# Substitutions in a minibinder against Mycoplasmopsis RuvX

## Starting design

The starting design was a 75-residue, three-helix minibinder directed at the Holliday junction resolvase RuvX from Mycoplasmopsis, whose sequence here may represent a single domain.

Target: MRKLALDIGAASCGFAITDEQEIISSSLINLKFPENDFERIYEQIKIYLSEYKIDGLVIGYPLKIDGSKSSTTLMVEEVTERIKEIFNLPILFVNEQYSTKKAHWSND

Starting design: LKRRIRSYYILYYYLAENAGSGARIYRNILNYLREVLQEIPDDDDDDDDDEKFRKFFERFQQFLQQLLQQQQQQQ

Binder helix 1 lay across the target's strands. Its R3 and R6 formed salt bridges with target D7, I10 and L11 met a largely nonpolar patch around target A5, and Y8 and Y12 hydrogen-bonded to the backbone of target S27 and S25. All structures and effects on binding are a model's predictions, plausible but unmeasured. Each step modified the current lead, initially this design, and was compared with it.

## Step 1: S7T+L11M+Q73A

S7T+L11M+Q73A increased predicted affinity and became the current lead. Threonine's extra methyl group settled against target A5, G14, F15 and A16, which serine had only grazed. Binder M11 gave up target A16 but reached K3 and L4, while position 73 stayed outside the interface. Better filling of this surface may explain the gain.

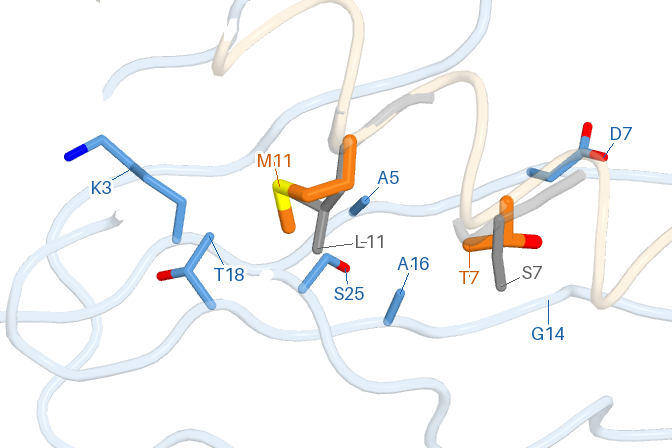
L11M and S7T near target K3, A5 and A16, with old side chains gray, new ones orange and target residues blue. Here and below, any dashes link polar atoms that lie close in one sampled model; some don't hold up in repeat predictions, and the text doesn't count them.

## Step 2: Y9L+L37F

Y9L+L37F left predicted binding essentially unchanged and was not kept. Binder L9 retained tyrosine's contact with target S99 and added T100, while position 37 moved from target S99 to T100, suggesting a tolerant edge.

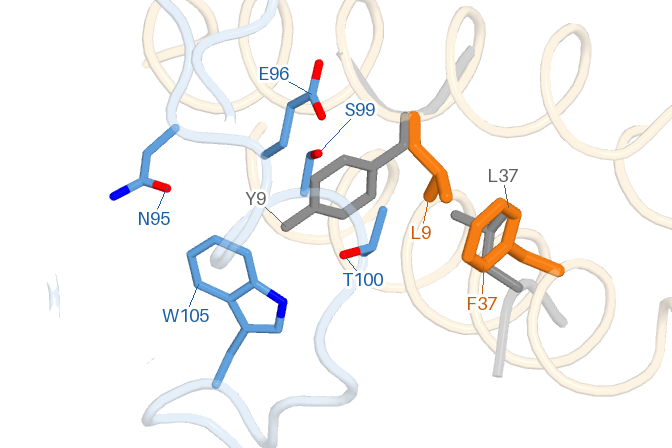
Y9L and L37F near target S99 and T100.

## Step 3: R6K+Y8I+M11E+L15K

R6K+Y8I+M11E+L15K was predicted to bind more weakly and was discarded. Binder K6 kept the salt bridge to target D7 but not E96, and I8 retained only target S27. Binder E11 and K15 made new hydrogen bonds, but these may not have repaid the cost of stripping water from charged groups at formerly nonpolar contacts.

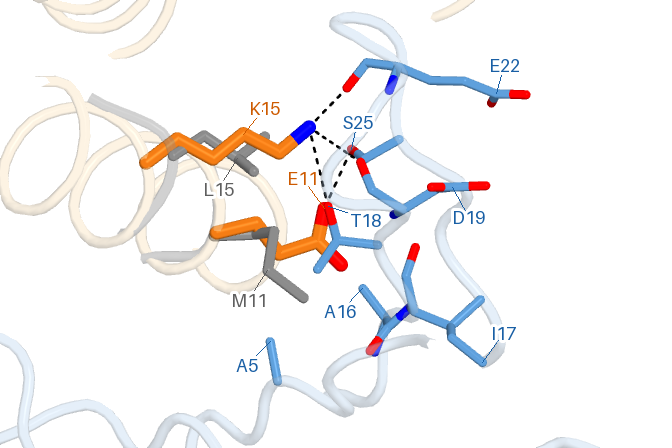
M11E and L15K near target A5, T18 and E22.

## Step 4: R3N+Y9T+N31Y

R3N+Y9T+N31Y gave a predicted loss and was dropped. Short, neutral asparagine lost arginine's salt bridge to target D7 and its hydrogen bonds to D7 and S12, the likeliest cause. Binder T9 still touched target S99, and Y31 made no lasting contact.

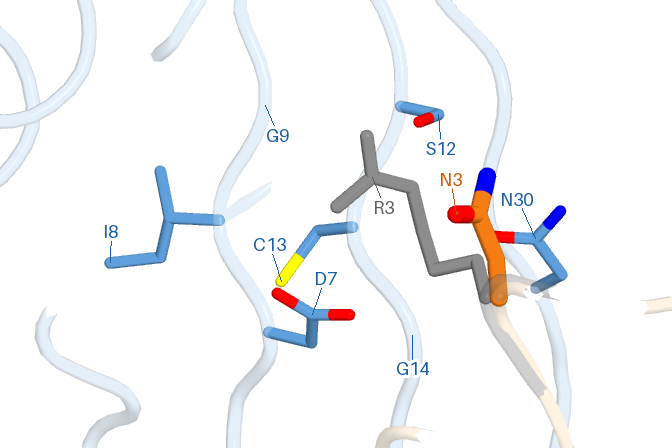
R3N near target D7, S12 and N30.

## Step 5: T7H+Y14M+N31G+Q38N

With T7H+Y14M+N31G+Q38N, predicted affinity decreased, and the lead was retained. Histidine, perhaps too bulky for threonine's site, left target G14–A16 for L6 and D7. The binder repositioned, and its R3 lost hydrogen bonds. Binder M14 could not reproduce tyrosine's hydrogen bonds to target K3 and E22, N38 lost target T100 and K101, and G31 may have destabilized helix 2.

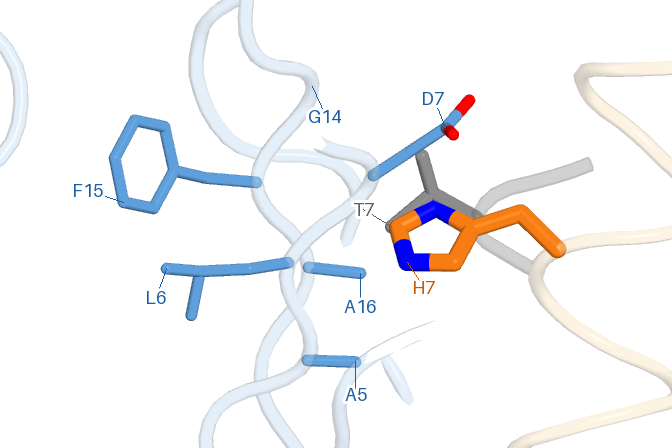
T7H near target A5, D7 and G14.

## Step 6: F57D+Q65R

F57D+Q65R was predicted to bind more tightly and became the current lead. Neither helix 3 position engaged the target before or after. Elsewhere, binder R4 gained hydrogen bonds to target S27 and the L28 backbone, and binder I10 regained target V58, so any benefit was presumably indirect.

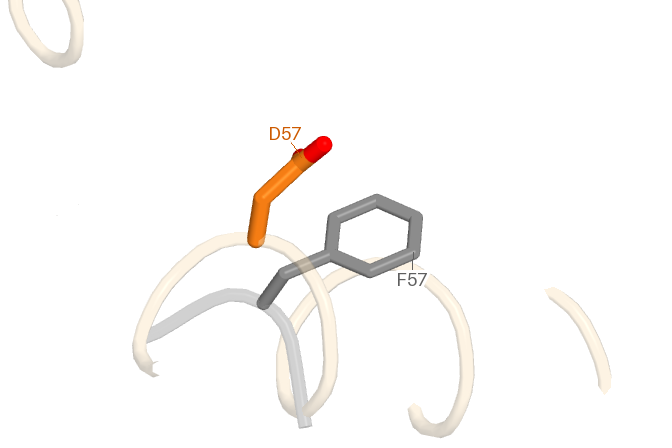
F57D, with no target residue close enough to draw.

## Step 7: Y13T+I29V+N31R+Q69R

Y13T+I29V+N31R+Q69R produced a predicted gain and was carried forward. Binder T13 touched target V94 as tyrosine had, and the other three positions remained off the interface. A few peripheral contacts disappeared, leaving the gain unexplained.

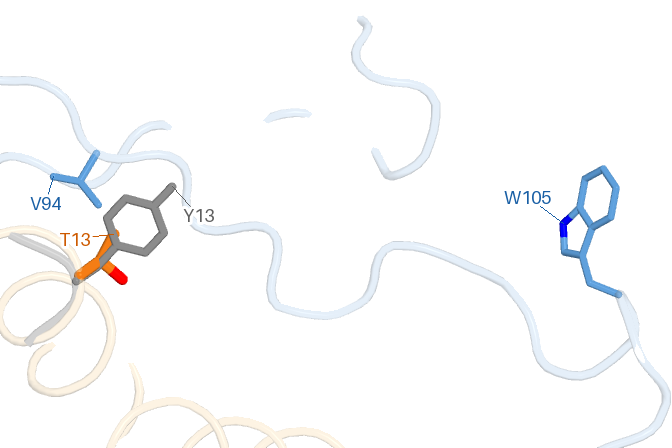
Y13T near target V94 and W105.

## Step 8: E17Q+G22L+L64V

E17Q+G22L+L64V strengthened predicted binding and became the current lead. Leucine gave the binder's loop a hydrophobic contact with target I23 that glycine could not offer. Binder V64 skimmed target I24, Q17 remained away from the target, and Q61 gained a hydrogen bond to the target S25 backbone. The loop contact plausibly helped but was not tested alone.

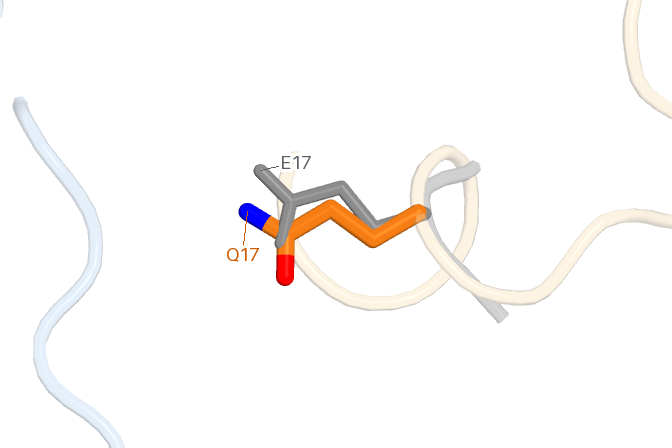
E17Q, with no target residue close enough to draw.

## Step 9: Y8L+Y12V+Y26F+V64I

Y8L+Y12V+Y26F+V64I caused a large predicted loss and was rejected. Replacing the tyrosines removed hydrogen bonds to the backbone of target S27, S25 and I23, respectively. Binder L8 and F26 still lay against the target, V12 scarcely reached it, and I64 changed little. Nonpolar contact apparently could not replace these bonds.

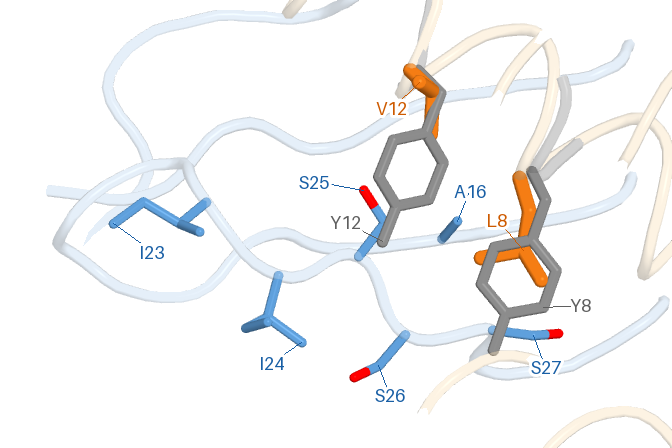
Y8L and Y12V near target I24, S25 and S27.

## Step 10: R3Y+I10V+Q38E

Predicted binding was weaker with R3Y+I10V+Q38E, which was not kept. Despite its size, binder Y3 only brushed target D7, S12 and N30, suggesting that arginine's charge and hydrogen bonds mattered. Binder V10 exchanged target D7 for V94, and E38 remained peripheral.

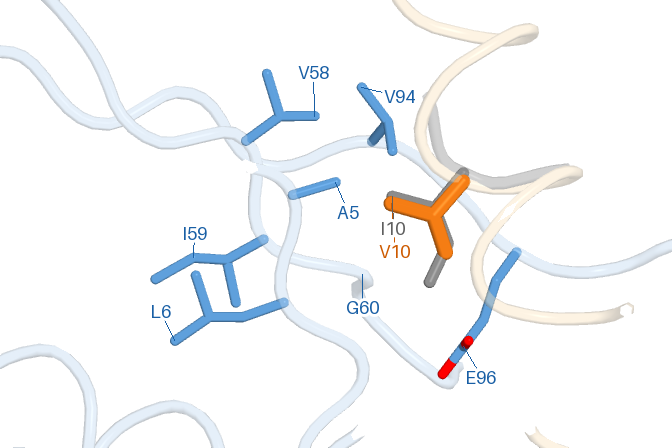
I10V near target G60, V94 and E96.

## Step 11: R24N+R34Q+Q70E

R24N+R34Q+Q70E made no appreciable difference to predicted affinity, so the lead stood. Binder Q34 rested against target Y98 as arginine had, a contact that apparently needed no charge. Positions 24 and 70 stayed clear of the target.

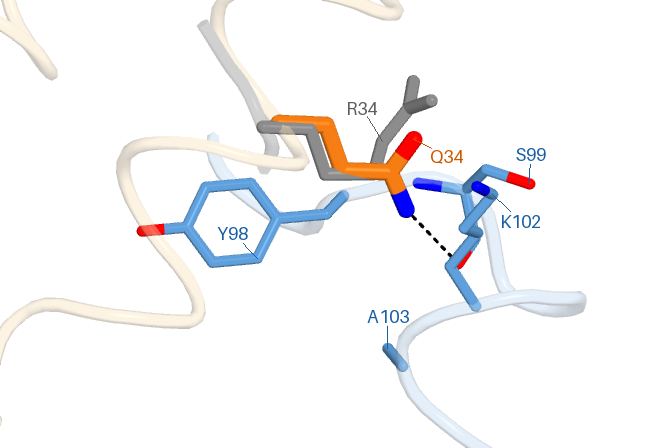
R34Q near target Y98.

## Step 12: Y8S+M11V+D46Q

Y8S+M11V+D46Q was predicted to bind much more weakly and was discarded. Binder S8 lost the hydrogen bond to target S27 and nearly all contact, while V11 kept only target S25 from methionine's broad footprint. Both were probably too short for their sites. Position 46 still only grazed target K32.

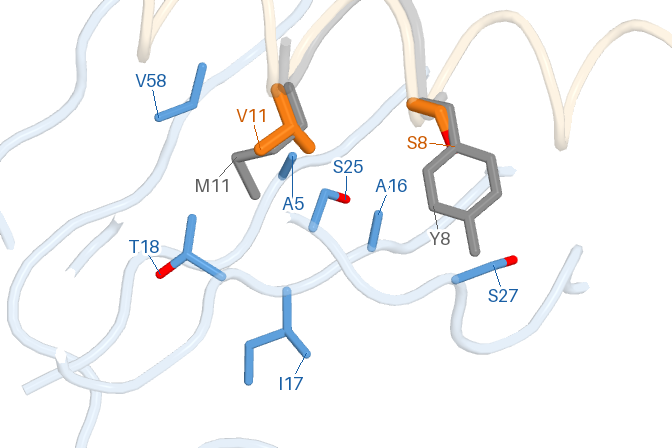
M11V and Y8S near target A5, S25 and S27.

## Step 13: R4K+T7S+Y26L

R4K+T7S+Y26L lowered predicted affinity and was dropped. Binder K4 touched target I29 and N30 but lacked arginine's hydrogen bonds to S27 and L28. Returning to serine loosened the fit against target G14–A16, and binder L26 lost the hydrogen bond to target I23. Any of these could have contributed.

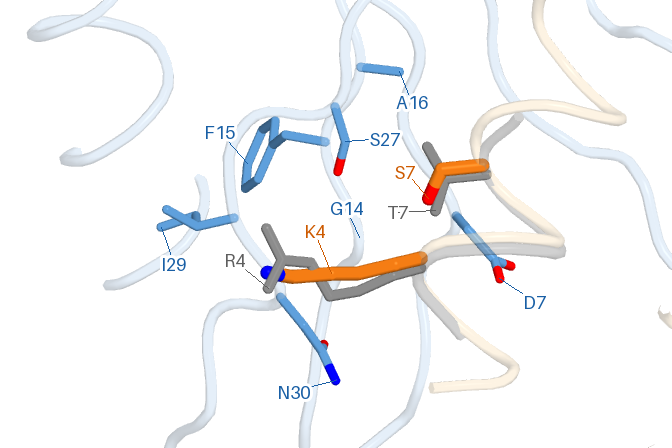
T7S and R4K near target G14, A16 and S27.

## Step 14: Y9R+Q70E

Predicted binding was about the same with Y9R+Q70E, and the lead was retained. Binder R9 traded tyrosine's contacts with target Q97 and Y98 for a salt bridge to E96. Binder R6 lost its own bridge to that glutamate, so the changes may have cancelled. Position 70 remained off the interface.

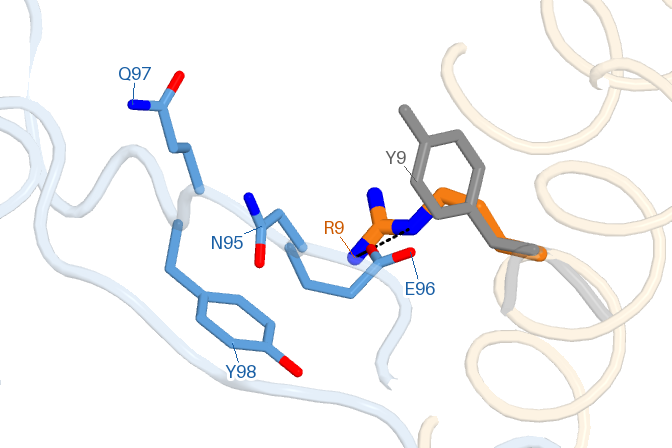
Y9R near target E96, Q97 and Y98.

## Step 15: Y8A+L37N

Y8A+L37N sharply decreased predicted affinity and was rejected. Alanine could not reach target S25–S27, and binder N37 lost leucine's contact with target Y98. Hydrogen bonds from binder R4 and Y9 also disappeared, suggesting wider loosening of helix 1.

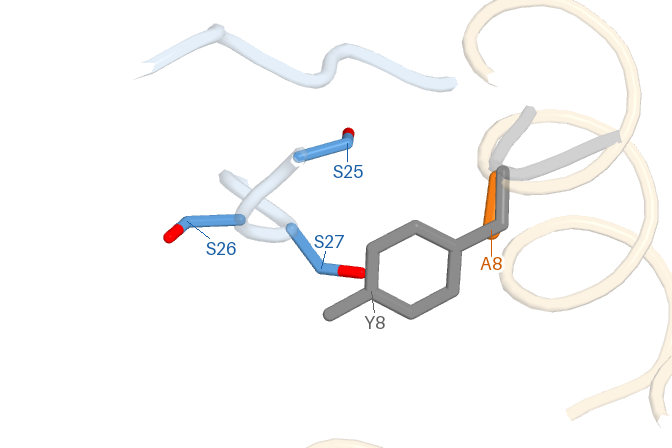
Y8A near target S25, S26 and S27.

## Step 16: T13A+Y14L

T13A+Y14L was neutral for predicted binding and was not adopted. Binder A13 made only slight contact with target V94. Leucine kept tyrosine's contacts with target K3 and V58 but lost L92 and the hydrogen bond to E22. Binder M11 newly reached target V58, perhaps compensating.

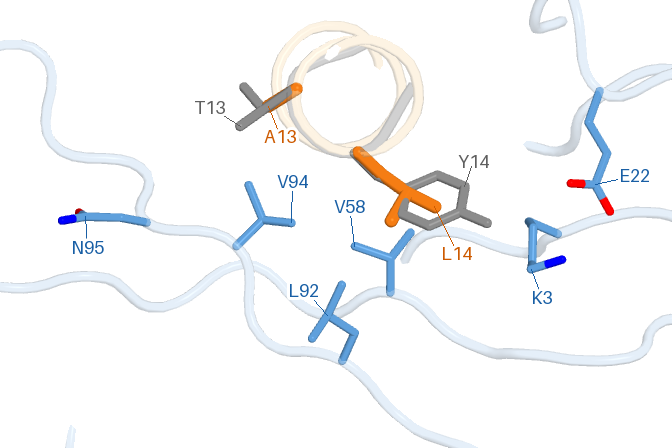
Y14L and T13A near target K3, V58 and V94.

## Step 17: R6V+Y8T

R6V+Y8T weakened predicted binding and was not kept. Binder V6 touched target Y98 but lost the salt bridges to D7 and E96, while T8 only skimmed target S27, without tyrosine's hydrogen bond. Both losses probably contributed.

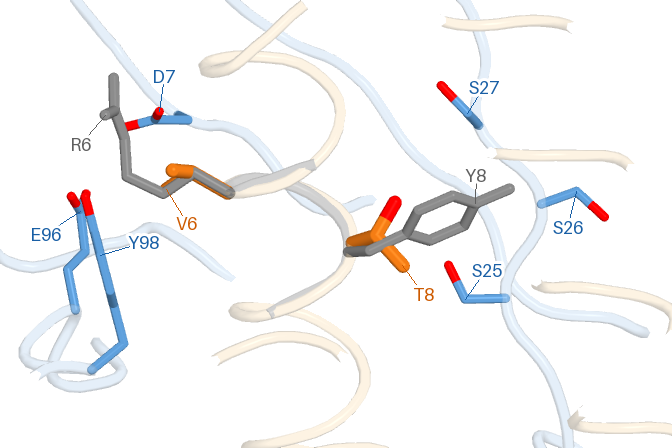
R6V and Y8T near target D7, S27 and E96.

## Final design

The best design arose in step 8 and combined the substitutions of steps 1, 6, 7 and 8. It was predicted to bind much more tightly than the starting design, with a confidently modelled interface.

Final design: LKRRIRTYYIMYTYLAQNAGSLARIYRNVLRYLREVLQEIPDDDDDDDDDEKFRKFDERFQQFVRQLLRQQQAQQ

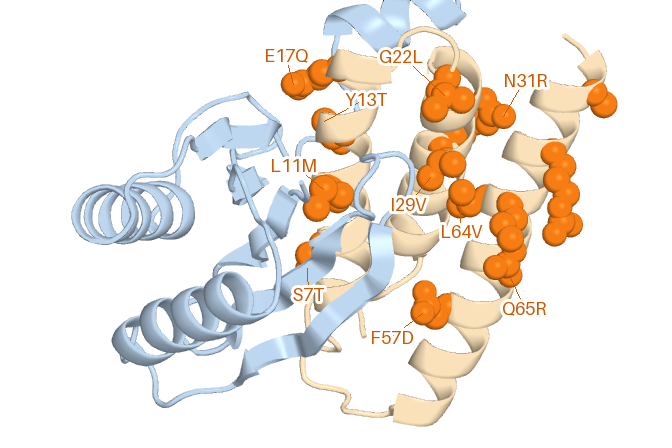
The final complex, with the target pale blue, the binder pale orange and side chains that differ from the start as orange spheres.

## What the predictions favor

The predictions favor an interface carried by binder helix 1, although substitutions were always combined and individual roles are inferred. Arginines at binder positions 3 and 6 suit the acidic target D7, with the latter also reaching E96, and arginine at 4 supplies hydrogen bonds to target S27 and L28. At the center, threonine at binder position 7 fits against target G14–A16, and a long, uncharged methionine at 11 covers the patch around target A5, with binder I10 alongside.

Tyrosines at binder positions 8, 12 and 26 offer both bulk and hydrogen bonds to the backbone of target S27, S25 and I23, and leucine at 22 adds nonpolar contact with target I23. Every variant lacking binder Y8 had weaker predicted binding. Binder positions 9, 13, 14 and 34 appear more tolerant.

The predictions argue against replacing the interface arginines or those three tyrosines, putting serine or a bulky ring at position 7, and placing a short or charged side chain at position 11.